The target is a glutathione-dependent thiol reductase from Thiomicrospira.

Target sequence: MILYGIANCDTVRKAKKLLEQAAHPFRFHDFRKEGLTPTMIQAWLAYADYSQLINKRSTTWKGLNESEQQAIESQDLERVCQHPTLIKRPLLDTGSKLLIGFNASEYQSL

Starting minibinder sequence: HRHLTRREMRRLVRRLARAVRRTIRRTGPSPEMQALLYRLLRRLREGVEGPPEAFESRARTLIRILKRVQ

Computed backbone of the complex, before any changes:
């Protein structure tokens, strides 16, 4: 399994804790250290709709001008990758599904 | 903003299905990319019965990925 996010995020810490406590093997991908690529987003889109991945309530989104917001709404993946904090966190790729955000029940049912 | 009708959605599914098959034949992408394209096409078909906005978003996703493969 691959857990995606930003290391200092509270929900990411909770997700890591639950995976470790259940002894689930996983790798953590930190967007700030390892980056975000269009190929990664394309892989997630096999399991999720685009709107599910983008956090429009974030300060990152609210700080974008109208031109950048329109590009992201039109699925400009290169623009999304320039602003990794737009991605809802954490993401867990289980190999068969994508868990978006942290929900303890979903993690405990793995 | 005008949404697609269900008839227009079904027509677009047929057109994009042909485009997926043509792209795979012409470019011979990796097995992982082939699986992604067919999964996106399946998700698009499933969207015909749902909200028009979701269908249109899935269509844009598939079109953008087809362009990147070419």

All structures and binding outcomes described here were predicted by computer, and none was measured.

R58L in the binder produced far looser predicted binding than the starting design, which served as the first parent. On the binder's third helix, R58 had rested against target D49 and formed a salt bridge with it. Leucine kept some of the aliphatic bulk but had no charge to offer the carboxylate, and the design could not be placed reliably on the target.

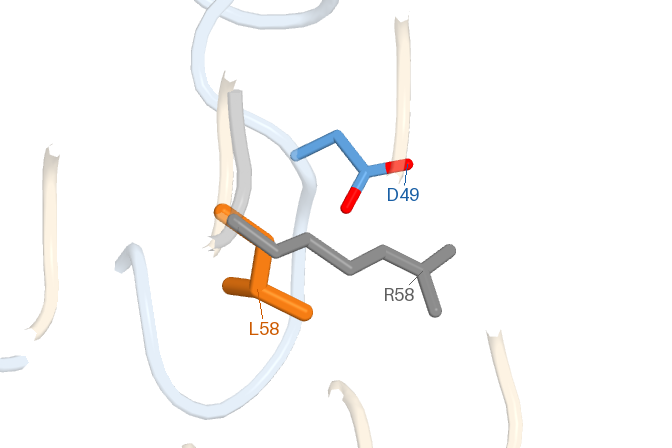
R58L overlaid on the parent's pose near target D49, with the old side chain in gray, the new one in orange and the target residue in blue. In every panel, a dashed line is a polar contact in that particular model; the text counts only contacts that most of the models share.

I65T was likely neutral for binding the target, since its predicted result was about the same as the parent's. Binder I65, also on the third helix, had packed against target Q42, which the smaller threonine only grazed. Both side chains are beta-branched, and that shared shape may explain the tolerance. The parent was left unchanged.

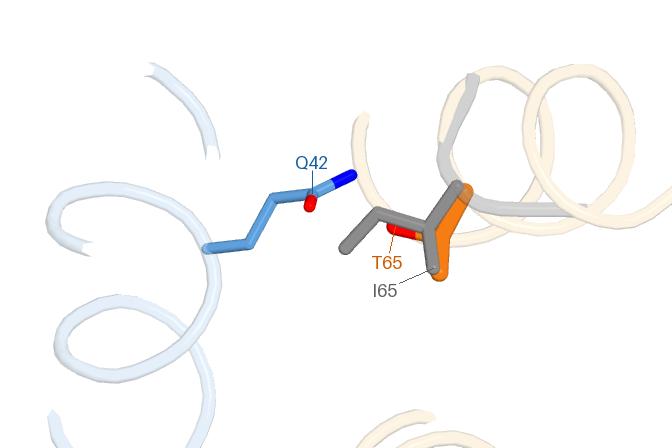
I65T in the binder, beside target Q42.

With I65K in place, the parent was predicted to be by far the better binder. Lysine put a long, charged chain where isoleucine had met target Q42, and no dependable binding mode emerged. Because polar threonine had been tolerated, length or charge seemed a likelier cause than polarity alone.

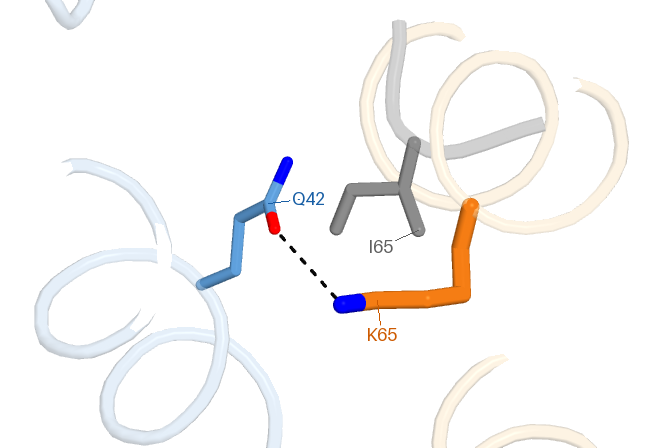
I65K in the binder, beside target Q42.

The next design carried R43E and was computed to bind far more weakly than the parent. From the binder's second helix, R43 had lain against target A46 and A48 and made a salt bridge with D49. Glutamate reversed the charge, probably turning attraction to that aspartate into repulsion, and the binder's position on the target became uncertain.

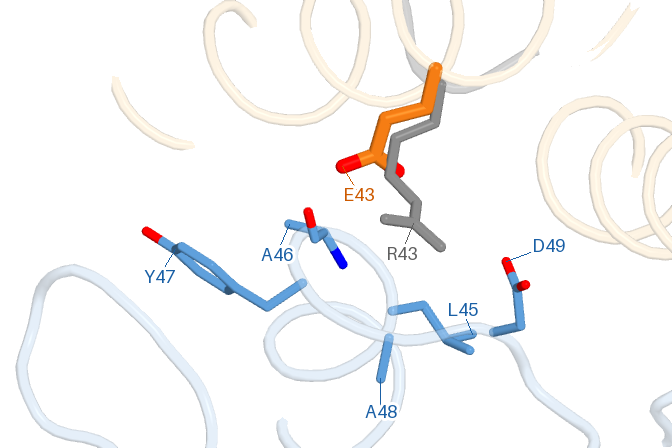
R43E overlaid on the parent's pose, with target residues L45 through D49.

R58N gave much looser modelled binding than the parent. Asparagine can form hydrogen bonds, but it is neutral and much shorter than the arginine that had paired with target D49. As with leucine, the complex was poorly defined, suggesting that binder position 58 depended on arginine's charge, its reach or both.

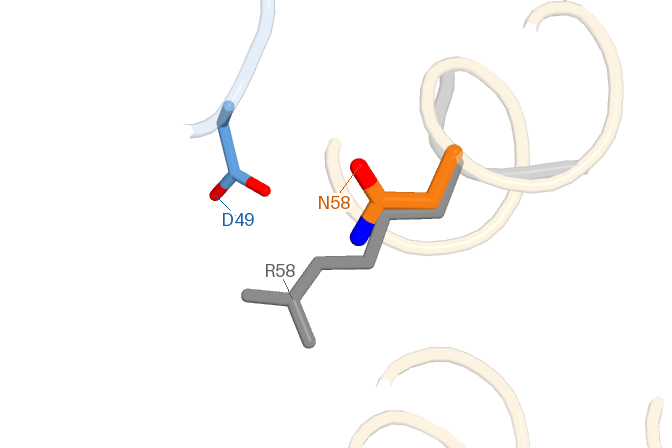
R58N overlaid on the parent's pose, near target D49.

I65Y was predicted to be detrimental to binding relative to the parent. A large aromatic ring replaced the compact isoleucine next to target Q42, and the design had no trustworthy placement. The loss was smaller than with lysine, but together the substitutions hinted that this position suited short, branched side chains.

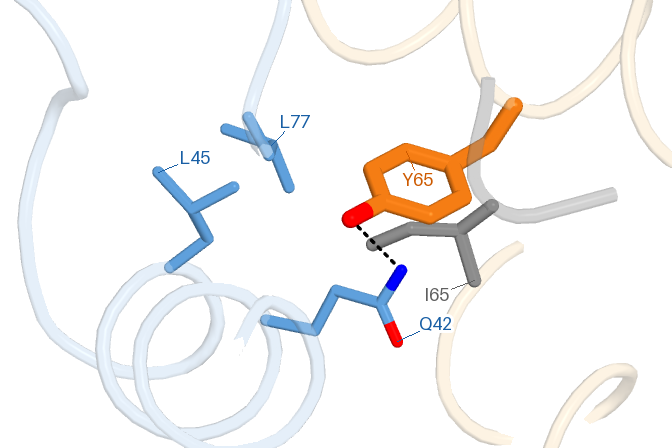
I65Y in the binder, with target Q42, L45 and L77.

When R43Y was introduced, the parent remained much the stronger binder in the prediction. Tyrosine offered a broad surface that might have covered target A46 and A48, but it could not reproduce arginine's salt bridge with D49. No convincing complex resulted, so bulk and a hydroxyl group appeared to be a poor exchange for the charge.

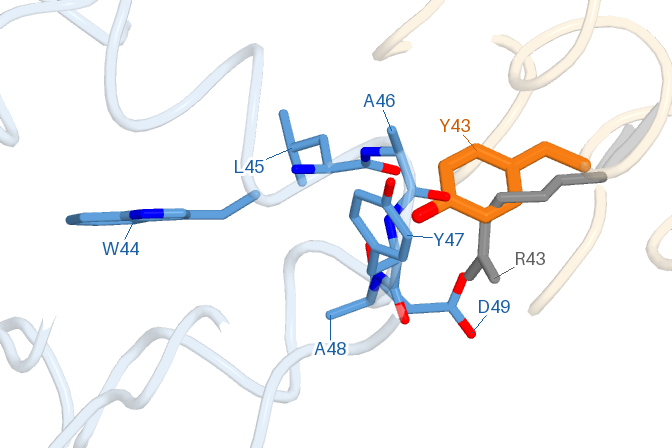
R43Y overlaid on the parent's pose, with target residues W44 through D49.

R43M was evaluated, and this design was expected to bind far more weakly than the parent. Methionine resembles the long, flexible stem of arginine without its charged tip, which makes it a useful comparison. Its placement was also unreliable, implying that nonpolar contact with target A46 and A48 was not enough without the pairing to D49.

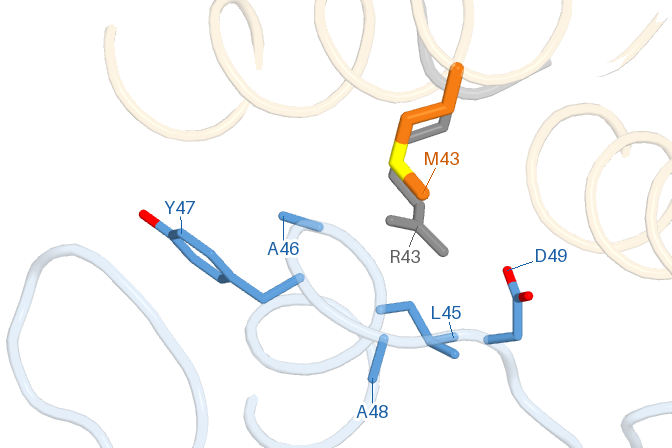
R43M overlaid on the parent's pose, with target residues L45 through D49.

R68F produced tighter predicted binding than the parent. Near the end of the binder's third helix, R68 had formed a salt bridge with target E78, whereas phenylalanine only brushed target Q42. So light a contact did not readily explain the gain, although exposed salt bridges often contribute little because water competes for both charges. The R68F design became the parent.

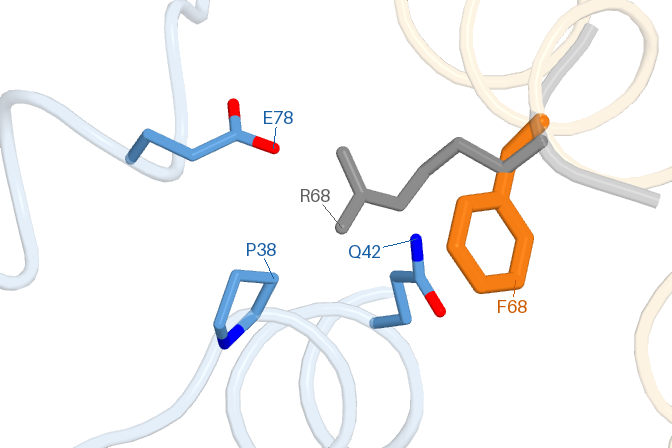
R68F in the binder, with target P38, Q42 and E78.

I65T, now made alongside F68, was predicted to be beneficial for binding and was carried forward. As before, isoleucine's packing against target Q42 gave way to a glancing touch from threonine, so the contacts did not account for the improvement. Binder positions 65 and 68 lie about a helical turn apart, and the new neighbor may have changed what fitted best. A substitution that is neutral in one background can matter in another.

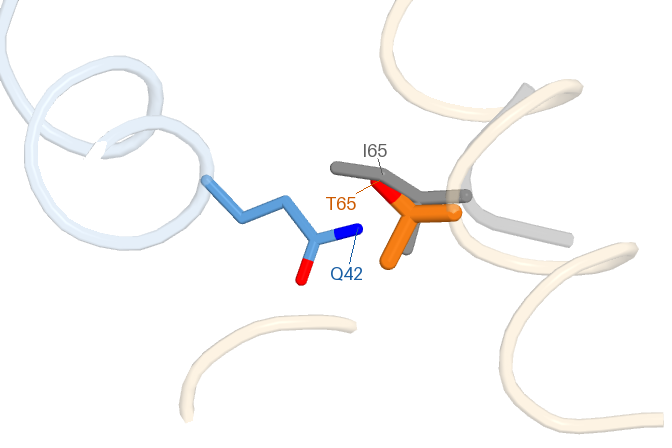
I65T in the binder, shown with target Q42.

Once A54V was added, the parent was outperformed in predicted binding, and this design replaced it. At binder position 54, on the third helix, alanine and valine alike made only marginal contact with target D49. Elsewhere, binder T61 regained a backbone hydrogen bond to target Q75 that had been present in the starting design. The larger side chain may have acted indirectly, by adjusting how the helix sat.

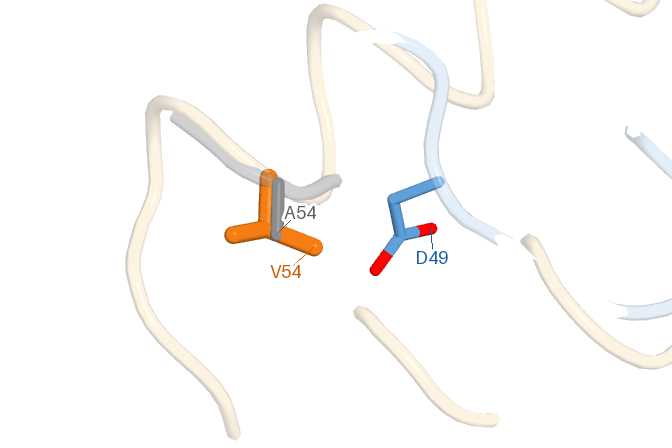
A54V in the binder, beside target D49.

The V54E design was computed to bind far more weakly than the parent. Where valine had just reached target D49, glutamate brought a negative charge close to the aspartate's own. Repulsion was the likely cause, perhaps made more costly because binder R43 and R58 relied on that same target residue.

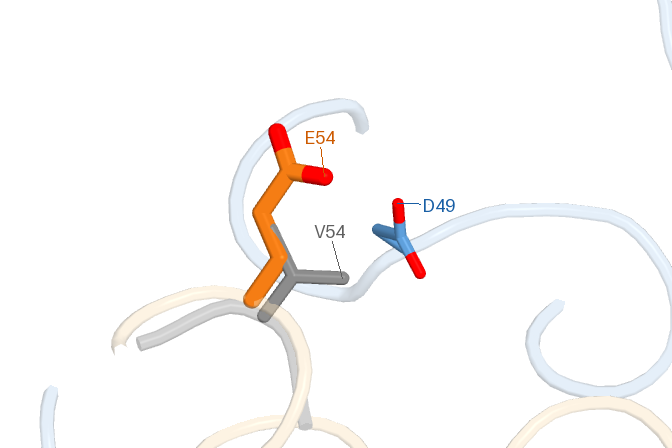
V54E in the binder, beside target D49.

R39E led to much looser predicted binding than the parent. Binder R39, on the second helix, had donated a hydrogen bond to the backbone of target A46 and lain across A46 and Y47. Glutamate retained only the packing against A46. A carboxylate cannot donate to a backbone carbonyl, which, along with the shorter reach, plausibly explained the loss.

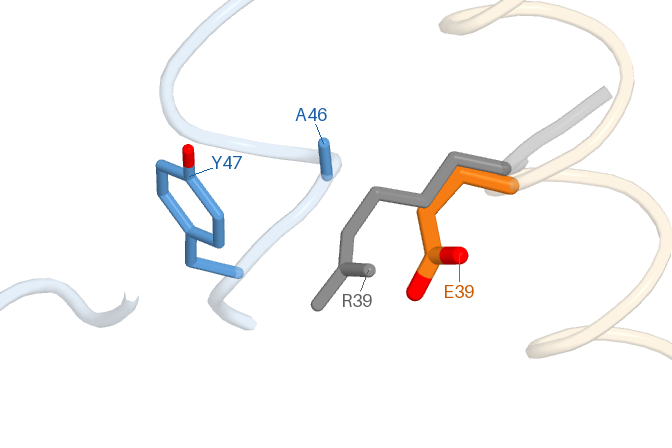
R39E in the binder, with target A46 and Y47.

L36I was modelled as beneficial relative to the parent. On the binder's second helix, leucine had contacted target Q42 and A46, while isoleucine settled against Q42 and A43. On the third helix, binder T65 now packed against target Q42, and binder F68 against target P38. Moving the side chain's branch point seemed to improve the fit of both helices, and this design became the parent.

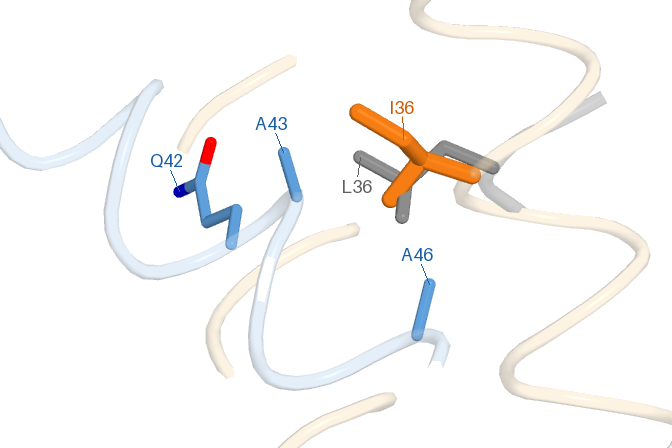
L36I in the binder, with target Q42, A43 and A46.

With I36W, the parent was expected to be the better binder by a wide margin. Isoleucine had fitted against target Q42 and A43, but the tryptophan design found no well-defined position. Its indole ring was probably too large for a space that had accommodated leucine and isoleucine.

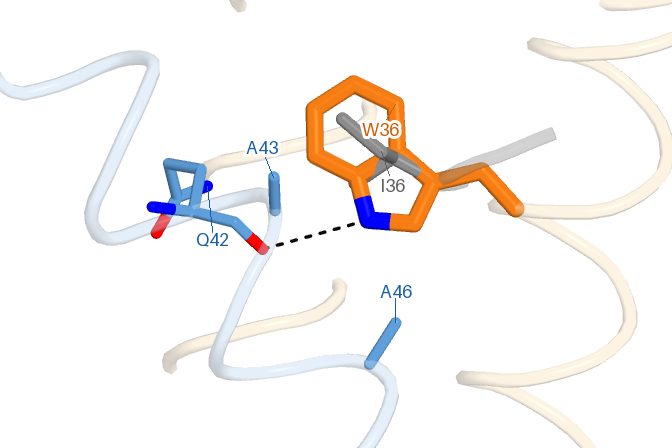
I36W in the binder, with target Q42, A43 and A46.

L40D was evaluated and predicted to bind far more weakly than the parent. Binder L40, on the second helix, had made a hydrophobic contact with target L45, and with aspartate the arrangement of the complex became doubtful. The substitution presumably removed useful nonpolar surface while placing a charge where shedding water would be costly.

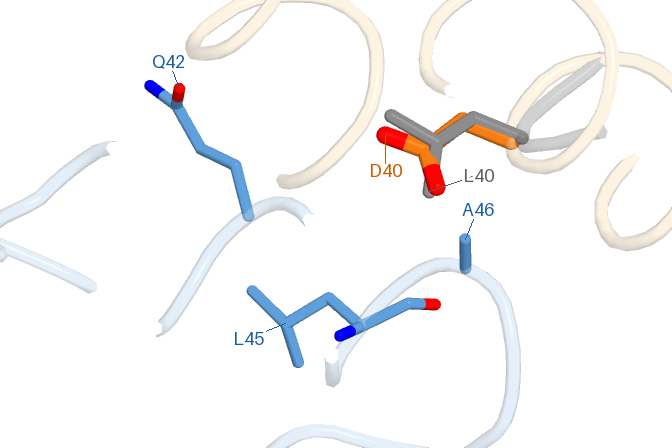
L40D overlaid on the parent's pose, with target Q42, L45 and A46.

R43G produced far looser computed binding than the parent. In this background, binder R43 had spanned target A46, Y47 and A48 while keeping its salt bridge with D49. Glycine removed the side chain altogether and may also have destabilized the helix. Like the other replacements here, it lacked a positive charge and yielded no reliable binding mode.

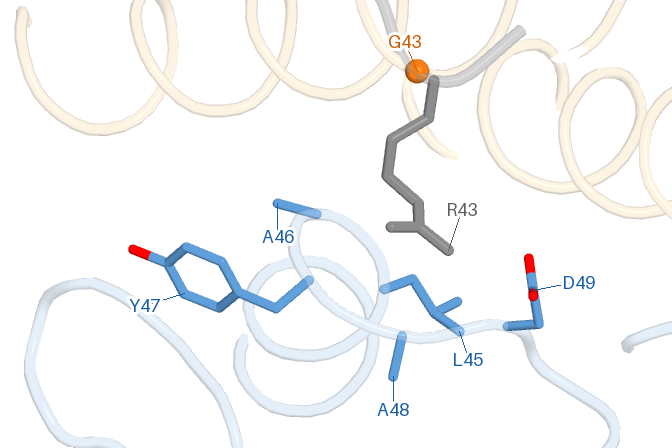
R43G in the binder, with target residues L45 through D49.

F68Q was predicted to be strongly detrimental relative to the parent. The binder's phenylalanine had rested on target P38 and Q42. Glutamine made a hydrogen bond to Q42 instead, and binder I36 and T65 both lost their packing against that residue. The new polar contact apparently could not make up for a ring that helped seat the surrounding patch.

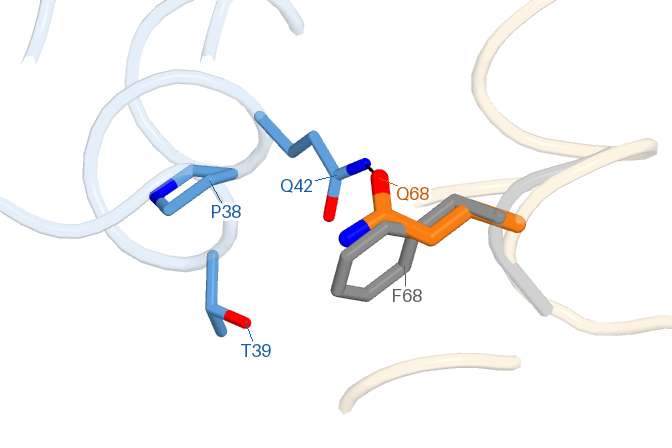
F68Q in the binder, with target P38, T39 and Q42.

When R64N was made, the parent was roughly matched in predicted binding. Binder R64, on the third helix, had hydrogen-bonded to the backbone of target S74 and leaned against Q75, whereas asparagine only skimmed both. Those arginine contacts therefore seemed to contribute little. With no gain, the substitution was not kept.

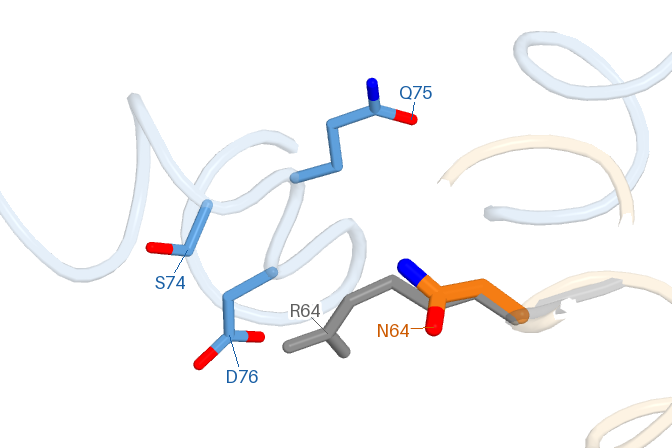
R64N in the binder, with target S74, Q75 and D76.

The best design overall carried L36I/A54V/I65T/R68F. It was predicted to bind far better than the starting design, and its interface was modelled with confidence.

Final sequence: HRHLTRREMRRLVRRLARAVRRTIRRTGPSPEMQAILYRLLRRLREGVEGPPEVFESRARTLIRTLKFVQ

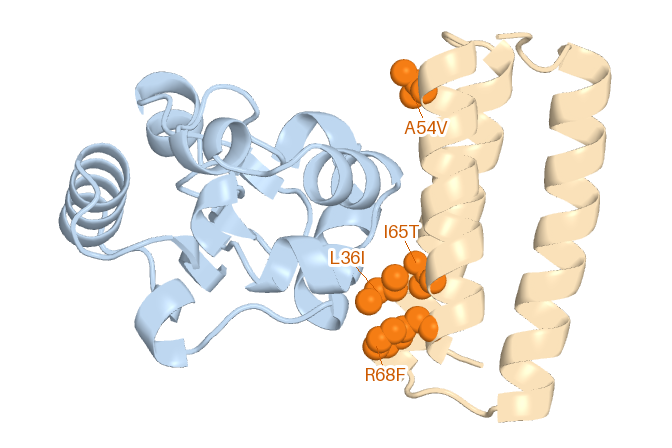
The whole final complex, with the target in pale blue, the binder in pale orange and the side chains of L36I/A54V/I65T/R68F as orange spheres.

Taken together, the predictions favored positive charge around target D49, supplied by arginines at binder positions 43 and 58, with a small nonpolar valine nearby at 54. They also favored arginine at binder position 39, reaching the backbone of target A46, and leucine at 40 against target L45. Around target P38, Q42 and A43, fit appeared to matter most, and the preferred binder residues were isoleucine at 36, phenylalanine at 68 and, once that ring was present, threonine at 65. Binder S57, R60 and T61 contacted the target around Q75 but were never varied, while the neighboring position 64 tolerated asparagine.

The predictions argued against acidic side chains at binder positions 39, 40, 43 and 54, and against giving up either arginine paired with target D49. They likewise disfavored tryptophan at binder position 36, long or bulky residues at 65, and trading the aromatic ring at 68 for a polar amide.